# Editing a minibinder against a PSP1 C-terminal domain-containing protein

Target, a PSP1 C-terminal domain-containing protein from Planctomycetaceae: MAERLLIRYGVMGEVARFAATDVACETGAAVVVRSSRGEELGMVVGRETNGEAAIDGSPKVLRSATDDDRHRQSELRTECETDFPKWQDRIREWQVDLELIDLEKTLDGEKLVLYVLNDRGPETTKLALRAAAAGFGVIEVQPVGREGLIHAATGGGGCGSCGHKK

Starting binder: MEGYTTPEQYRALRHLTFGQKMSLINALDRWAEENGVDVDSEEFRDYARRFHKAHGLTDAEAEAFTQTAQRILRFFRAARAAQ

All structures and binding outcomes here are computed, not measured.

## Step 1: F18Y + R71Y

Binder residues Phe18 (helix 2) and Arg71 (helix 4) have no known contacts, because the starting design cannot be docked reliably. Following F18Y + R71Y, the binder is predicted to bind more tightly, and this becomes the parent sequence. Tyr18 lies against target Met12, Val144 and Gly148 and hydrogen-bonds to the Met12 and Gly145 backbones, while Tyr71 hydrogen-bonds to target Glu99. Either edit could be responsible.

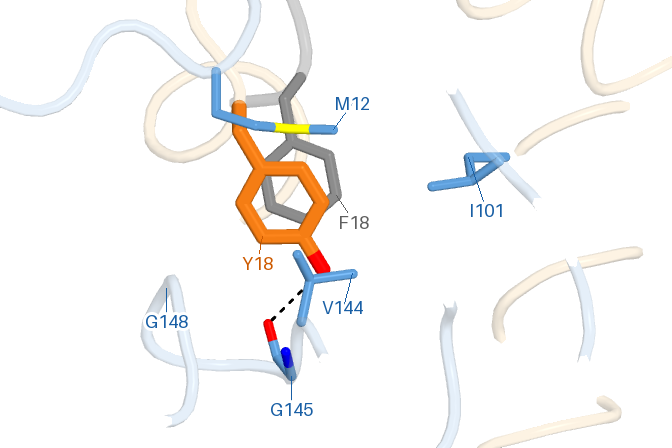
F18Y near target Met12, Val144 and Gly145, with the old side chain gray, the new one orange and target residues blue. Each close-up shows one of several predicted models, with close polar atoms joined by dashes; a bond that most other predictions lack is treated as absent in the text.

## Step 2: P7L

Binder Pro7, in helix 1, rests against target Phe84 and Ile101. Swapped into the parent sequence, P7L barely alters predicted binding and is not kept. Leu7 touches target Glu99 instead, apparently an even trade.

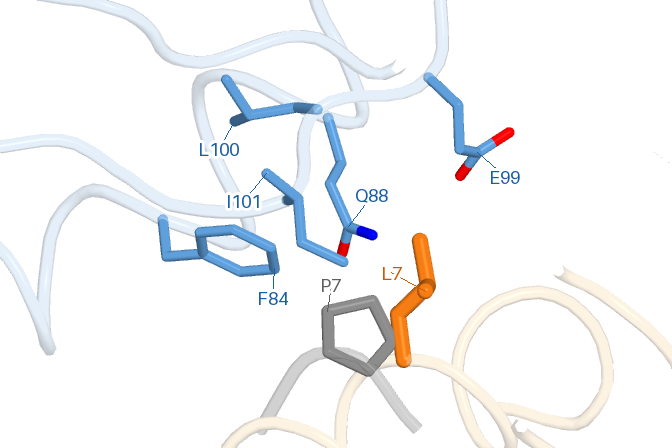
P7L with target Phe84, Glu99 and Ile101.

## Step 3: F76Q

Binder Phe76, in helix 4, lies against target Gly145 and Arg146. The model suggests that F76Q leaves affinity far lower, so it is dropped. No dependable docking remains, and polar glutamine probably replaces a hydrophobic ring poorly.

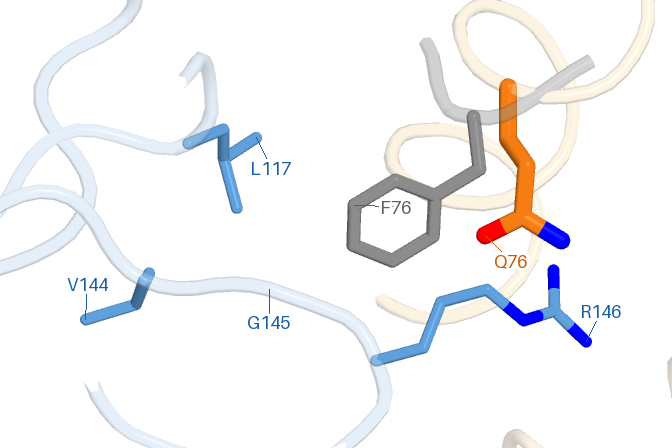
F76Q laid onto the earlier pose, with target Leu117, Gly145 and Arg146.

## Step 4: F76R

The same binder ring, beside target Gly145 and Arg146, now becomes arginine. Following F76R, the binder is expected to bind far less tightly, and Phe76 stays. The docking is again uncertain. Repulsion from Arg146 may contribute, but lost hydrophobicity would explain both substitutions.

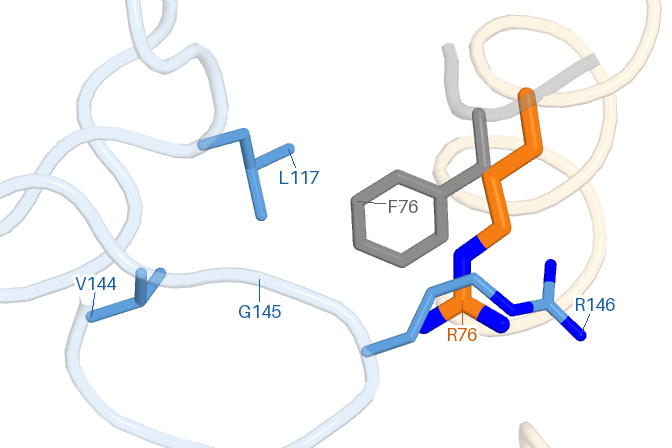
F76R laid onto the earlier pose, with target Leu117, Gly145 and Arg146.

## Step 5: Y4F

Binder Tyr4, in the N-terminal loop, only grazes target Gln88 and Glu99. Y4F impairs predicted binding and is discarded. The binder loses its defined placement, which hints that the hydroxyl matters, although such light contacts do not explain why.

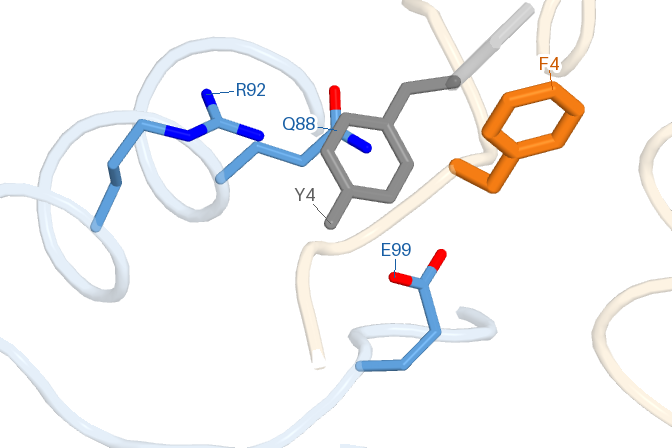
Y4F with target Gln88, Arg92 and Glu99.

## Step 6: F75H

Binder Phe75, in helix 4, sits against target Glu99 and Leu117. The model suggests that F75H leaves affinity about where it was, and Phe75 stays. His75 keeps both contacts and adds a backbone hydrogen bond to target Asn118, so another flat ring seems to serve.

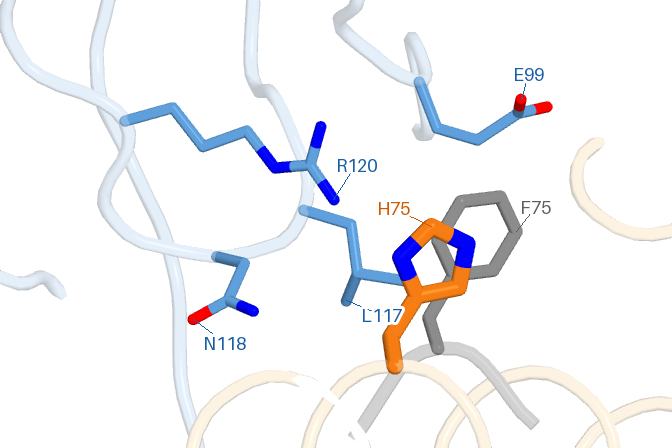
F75H with target Glu99, Leu117 and Asn118.

## Step 7: Y71R

Binder Tyr71 touches and hydrogen-bonds to target Glu99, and this edit restores the original arginine. Following Y71R, the binder is predicted to bind more tightly, giving a new parent sequence. Arg71 forms a salt bridge with Glu99, probably a better match for that acid. The pose also shifts, bringing binder Pro7 against target Thr82 and Pro85. Only F18Y now differs from the start, so it earns the credit for step 1.

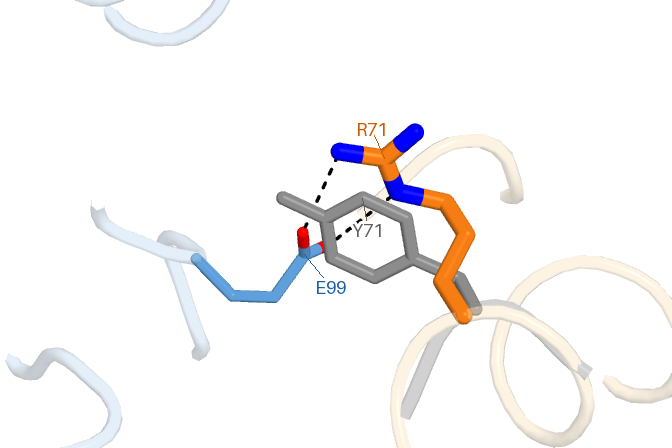
Y71R with target Glu99, the old binder laid onto the new pose.

## Step 8: F76L

In this pose, binder Phe76 touches target Arg146. Swapped in, F76L greatly boosts predicted binding and joins the parent sequence. Leu76 reaches target Leu117 as well as Arg146, and neighbouring binder Phe75 gains target Asp97 and Leu98. Unlike glutamine or arginine, leucine is hydrophobic, and its smaller size may let helix 4 settle better than phenylalanine does.

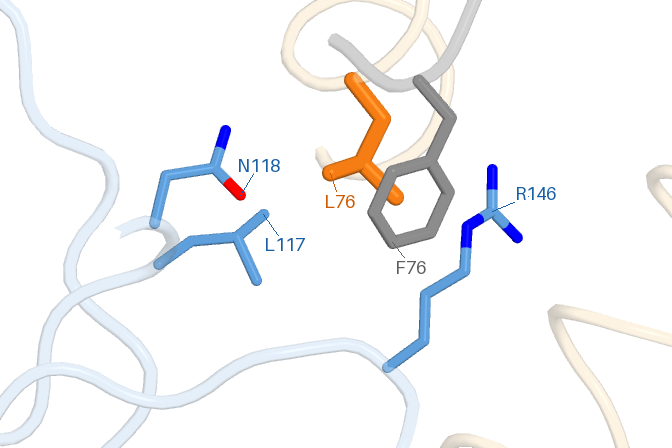
F76L with target Leu117, Asn118 and Arg146.

## Step 9: Y10K + Q83T

Binder Tyr10, in helix 1, contacts target Glu81 and Phe84 and hydrogen-bonds to Asp102, while the binder's terminal Gln83 has no lasting contact. The model suggests that the pair leaves affinity essentially unchanged, and neither edit is kept. Lys10 still touches Glu81 and Phe84, forms a salt bridge with Asp102 and hydrogen-bonds to the target's Ile101 backbone, plausibly covering tyrosine's role. Thr83 remains free.

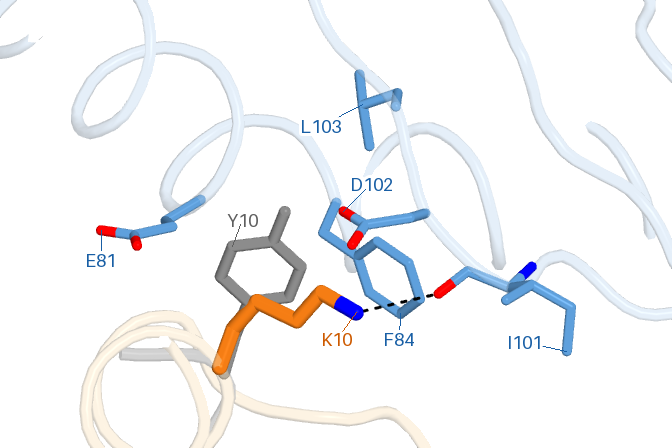
Y10K with target Glu81, Phe84, Ile101 and Asp102.

## Step 10: M1D + R71K

Binder Met1 touches target Asp89, and binder Arg71 pairs with target Glu99. Following M1D + R71K, the binder is expected to bind far less tightly, and both edits are dropped. It can no longer be placed reliably. Asp1 may repel Asp89, or lysine may lack arginine's reach and spread of hydrogen bonds, but the effects cannot be separated.

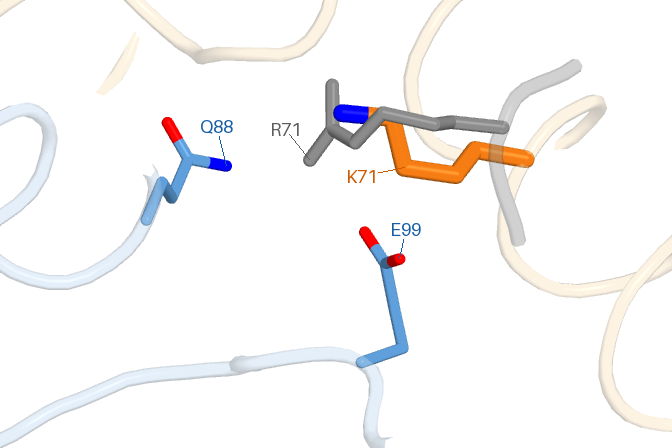
R71K with target Gln88 and Glu99.

## Step 11: P7E

Binder Pro7 now nestles against target Glu81, Thr82 and Pro85. P7E severely impairs predicted binding and is not kept. Glu7 retains only Pro85, and binder Tyr4 and Thr5 lose contacts along the same target helix. An acid near Glu81 is probably unwelcome, and proline's rigidity may help position the adjoining loop in this pose.

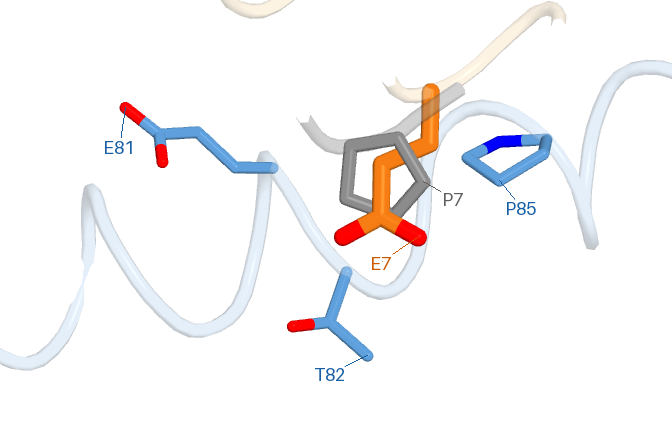
P7E with target Glu81, Thr82 and Pro85.

## Step 12: M22V

Binder Met22, in helix 2, lies along target Arg146. The model suggests that M22V leaves affinity far lower, so Met22 stays. No convincing complex emerges. Short, branched valine may fail to reach Arg146, and it also suits helices less well.

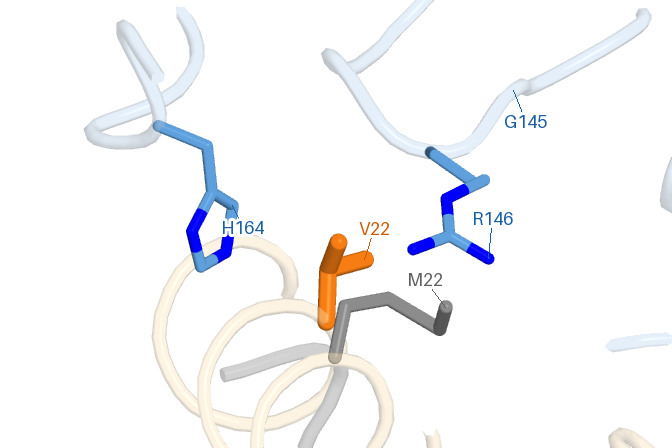
M22V with target Gly145, Arg146 and His164.

## Step 13: F65M

Binder Phe65, in helix 4, has no persistent target contact. Following F65M, the binder is predicted to bind more tightly, and the edit enters the parent sequence. Met65 does not engage the target either, but binder Glu2 gains a backbone hydrogen bond to target Arg92, Tyr18 closes against target Gly145, and Arg71 bonds to the target's Leu100 backbone. The effect seems indirect, perhaps through repacking within the binder.

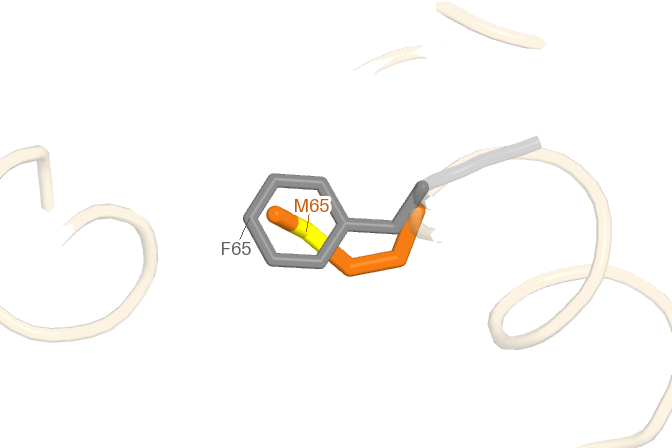
F65M, with no target residue close enough to draw.

## Step 14: Y4F + P7L

Binder Tyr4 now contacts target Gln88, Asp89 and Arg92, hydrogen-bonding to Asp89, while Pro7 touches target Glu81, Thr82 and Pro85. Swapped in together, the edits sharply impair predicted binding and are discarded. Phe4 loses its hold, Leu7 loses Thr82, and binder Glu2 and Thr5 give up backbone hydrogen bonds. The missing hydroxyl is a plausible cause, given step 5, but P7L was neutral only in the earlier pose and may contribute.

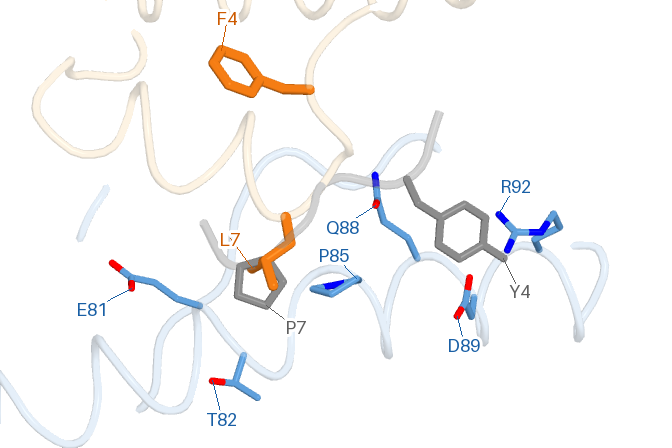
Y4F + P7L with target Glu81, Pro85, Gln88 and Asp89.

## Step 15: P7F + F75L

Binder Pro7 holds the same three target residues, and Phe75 spans target Asp97, Leu98, Glu99, Leu117 and Asn118. The model suggests that this pair leaves affinity far lower, and neither edit is kept. The pose shifts, with Phe7 moving to target Phe84, Leu75 keeping only Glu99 and Leu117, and binder Tyr4 losing target Asp89. Both sites are disturbed, so either could account for the loss.

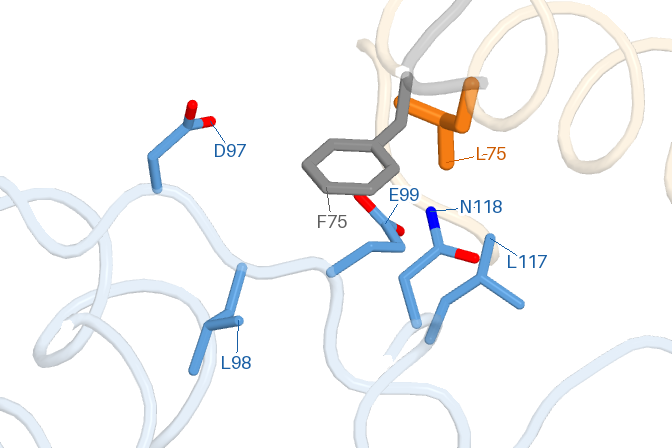
F75L with target Asp97, Leu98, Glu99, Leu117 and Asn118.

## Step 16: G3N

Binder Gly3, in the N-terminal loop, hydrogen-bonds through its backbone to target Gln88. Following G3N, the binder is expected to bind about as tightly as the parent sequence, which stays unchanged. Asn3 keeps the bond, which needs no particular side chain. Binder Glu2 and Tyr4 lose their bonds to target Arg92 and Asp89 at little apparent cost, so neither seems essential.

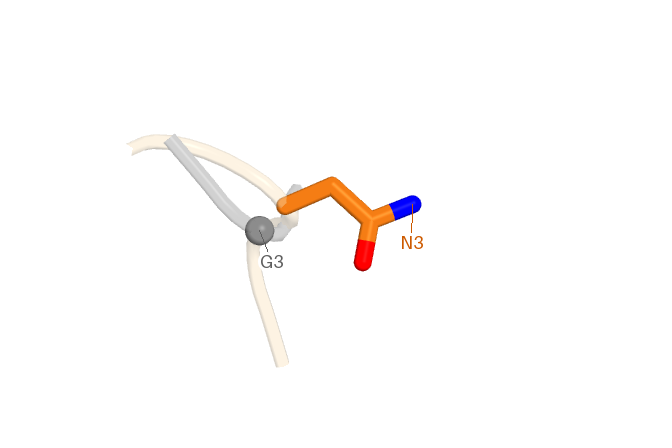
G3N, with no target residue close enough to draw.

## Step 17: F75H

Binder Phe75 covers more of the target than in step 6, spanning Asp97 to Glu99, Leu117 and Asn118. Swapped in here, F75H does not appreciably alter predicted binding and is not kept. His75 retains Leu98, Glu99 and Leu117, and binder Tyr4 gains a hydrogen bond to target Arg92. A flat ring again appears sufficient.

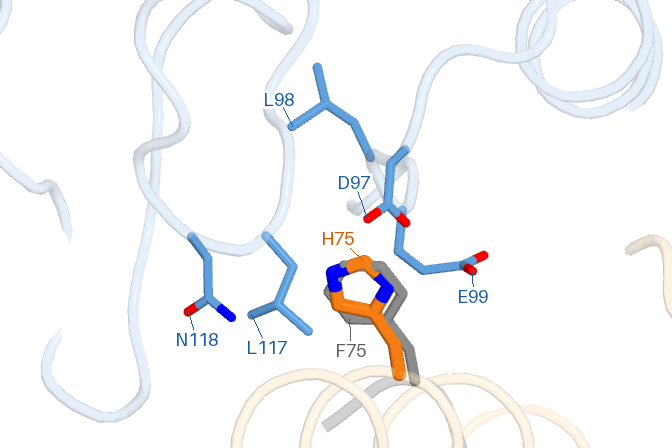
F75H with target Asp97, Leu98, Glu99, Leu117 and Asn118.

## Step 18: F75L

Binder Phe75, on that same target patch, now changes to leucine alone. The model suggests that F75L leaves affinity far lower, so it is dropped. Leu75 reaches only Glu99 and Leu117, and binder Glu2 and Tyr4 lose contacts too. Since histidine is tolerated, ring shape probably matters more than hydrophobicity. This edit could by itself explain step 15.

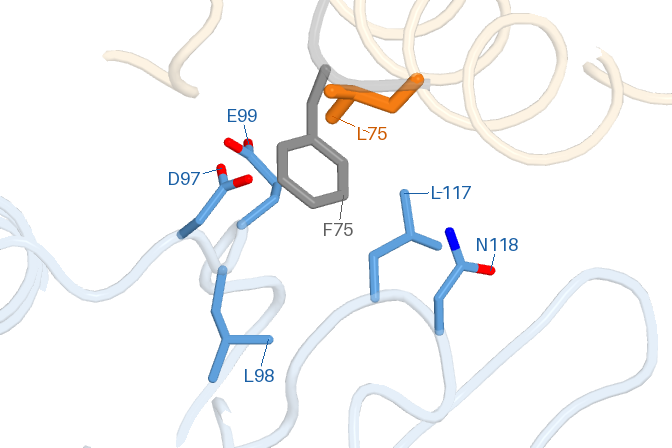
F75L with target Asp97, Leu98, Glu99, Leu117 and Asn118.

## What this target wants from a binder

The best design carries F18Y + F65M + F76L. It has a confidently modelled interface and is predicted to bind far better than the start.

Final binder: MEGYTTPEQYRALRHLTYGQKMSLINALDRWAEENGVDVDSEEFRDYARRFHKAHGLTDAEAEAMTQTAQRILRFLRAARAAQ

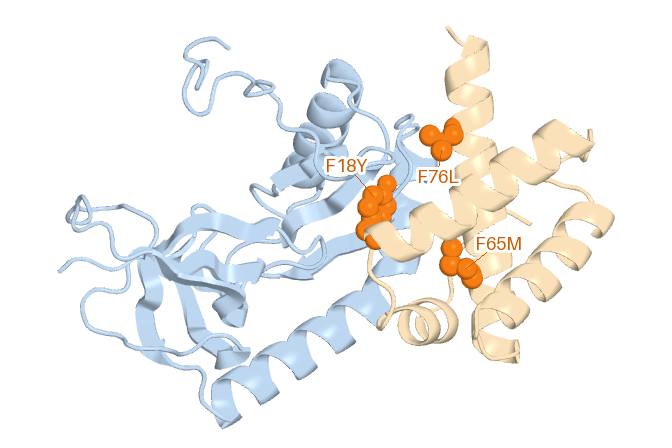
The final complex, with the target pale blue, the binder pale orange and side chains that differ from the start as orange spheres.

On binder helix 4, the predictions favor arginine at 71 opposite target Glu99, a flat ring at 75 over target Leu98, Glu99 and Leu117, and leucine at 76 against Leu117. Methionine at 65 helps without touching the target. On helix 2, they favor tyrosine at 18, bonded to the target's Gly145 backbone, and methionine at 22 along target Arg146. Binder Asn26 and Asp29 also engage Arg146, though neither was varied.

Near the binder's N-terminus, the predictions favor keeping Tyr4 by target Gln88, Asp89 and Arg92, and Pro7 against target Glu81, Thr82 and Pro85. Binder Arg11 and Arg14, also untested, pair with Glu81. Position 3 tolerates asparagine, and position 10, facing target Asp102, appears to accept tyrosine or lysine.

The predictions argue against phenylalanine at binder position 4, glutamate at 7, valine at 22, leucine at 75, glutamine or arginine at 76, and the combination M1D + R71K.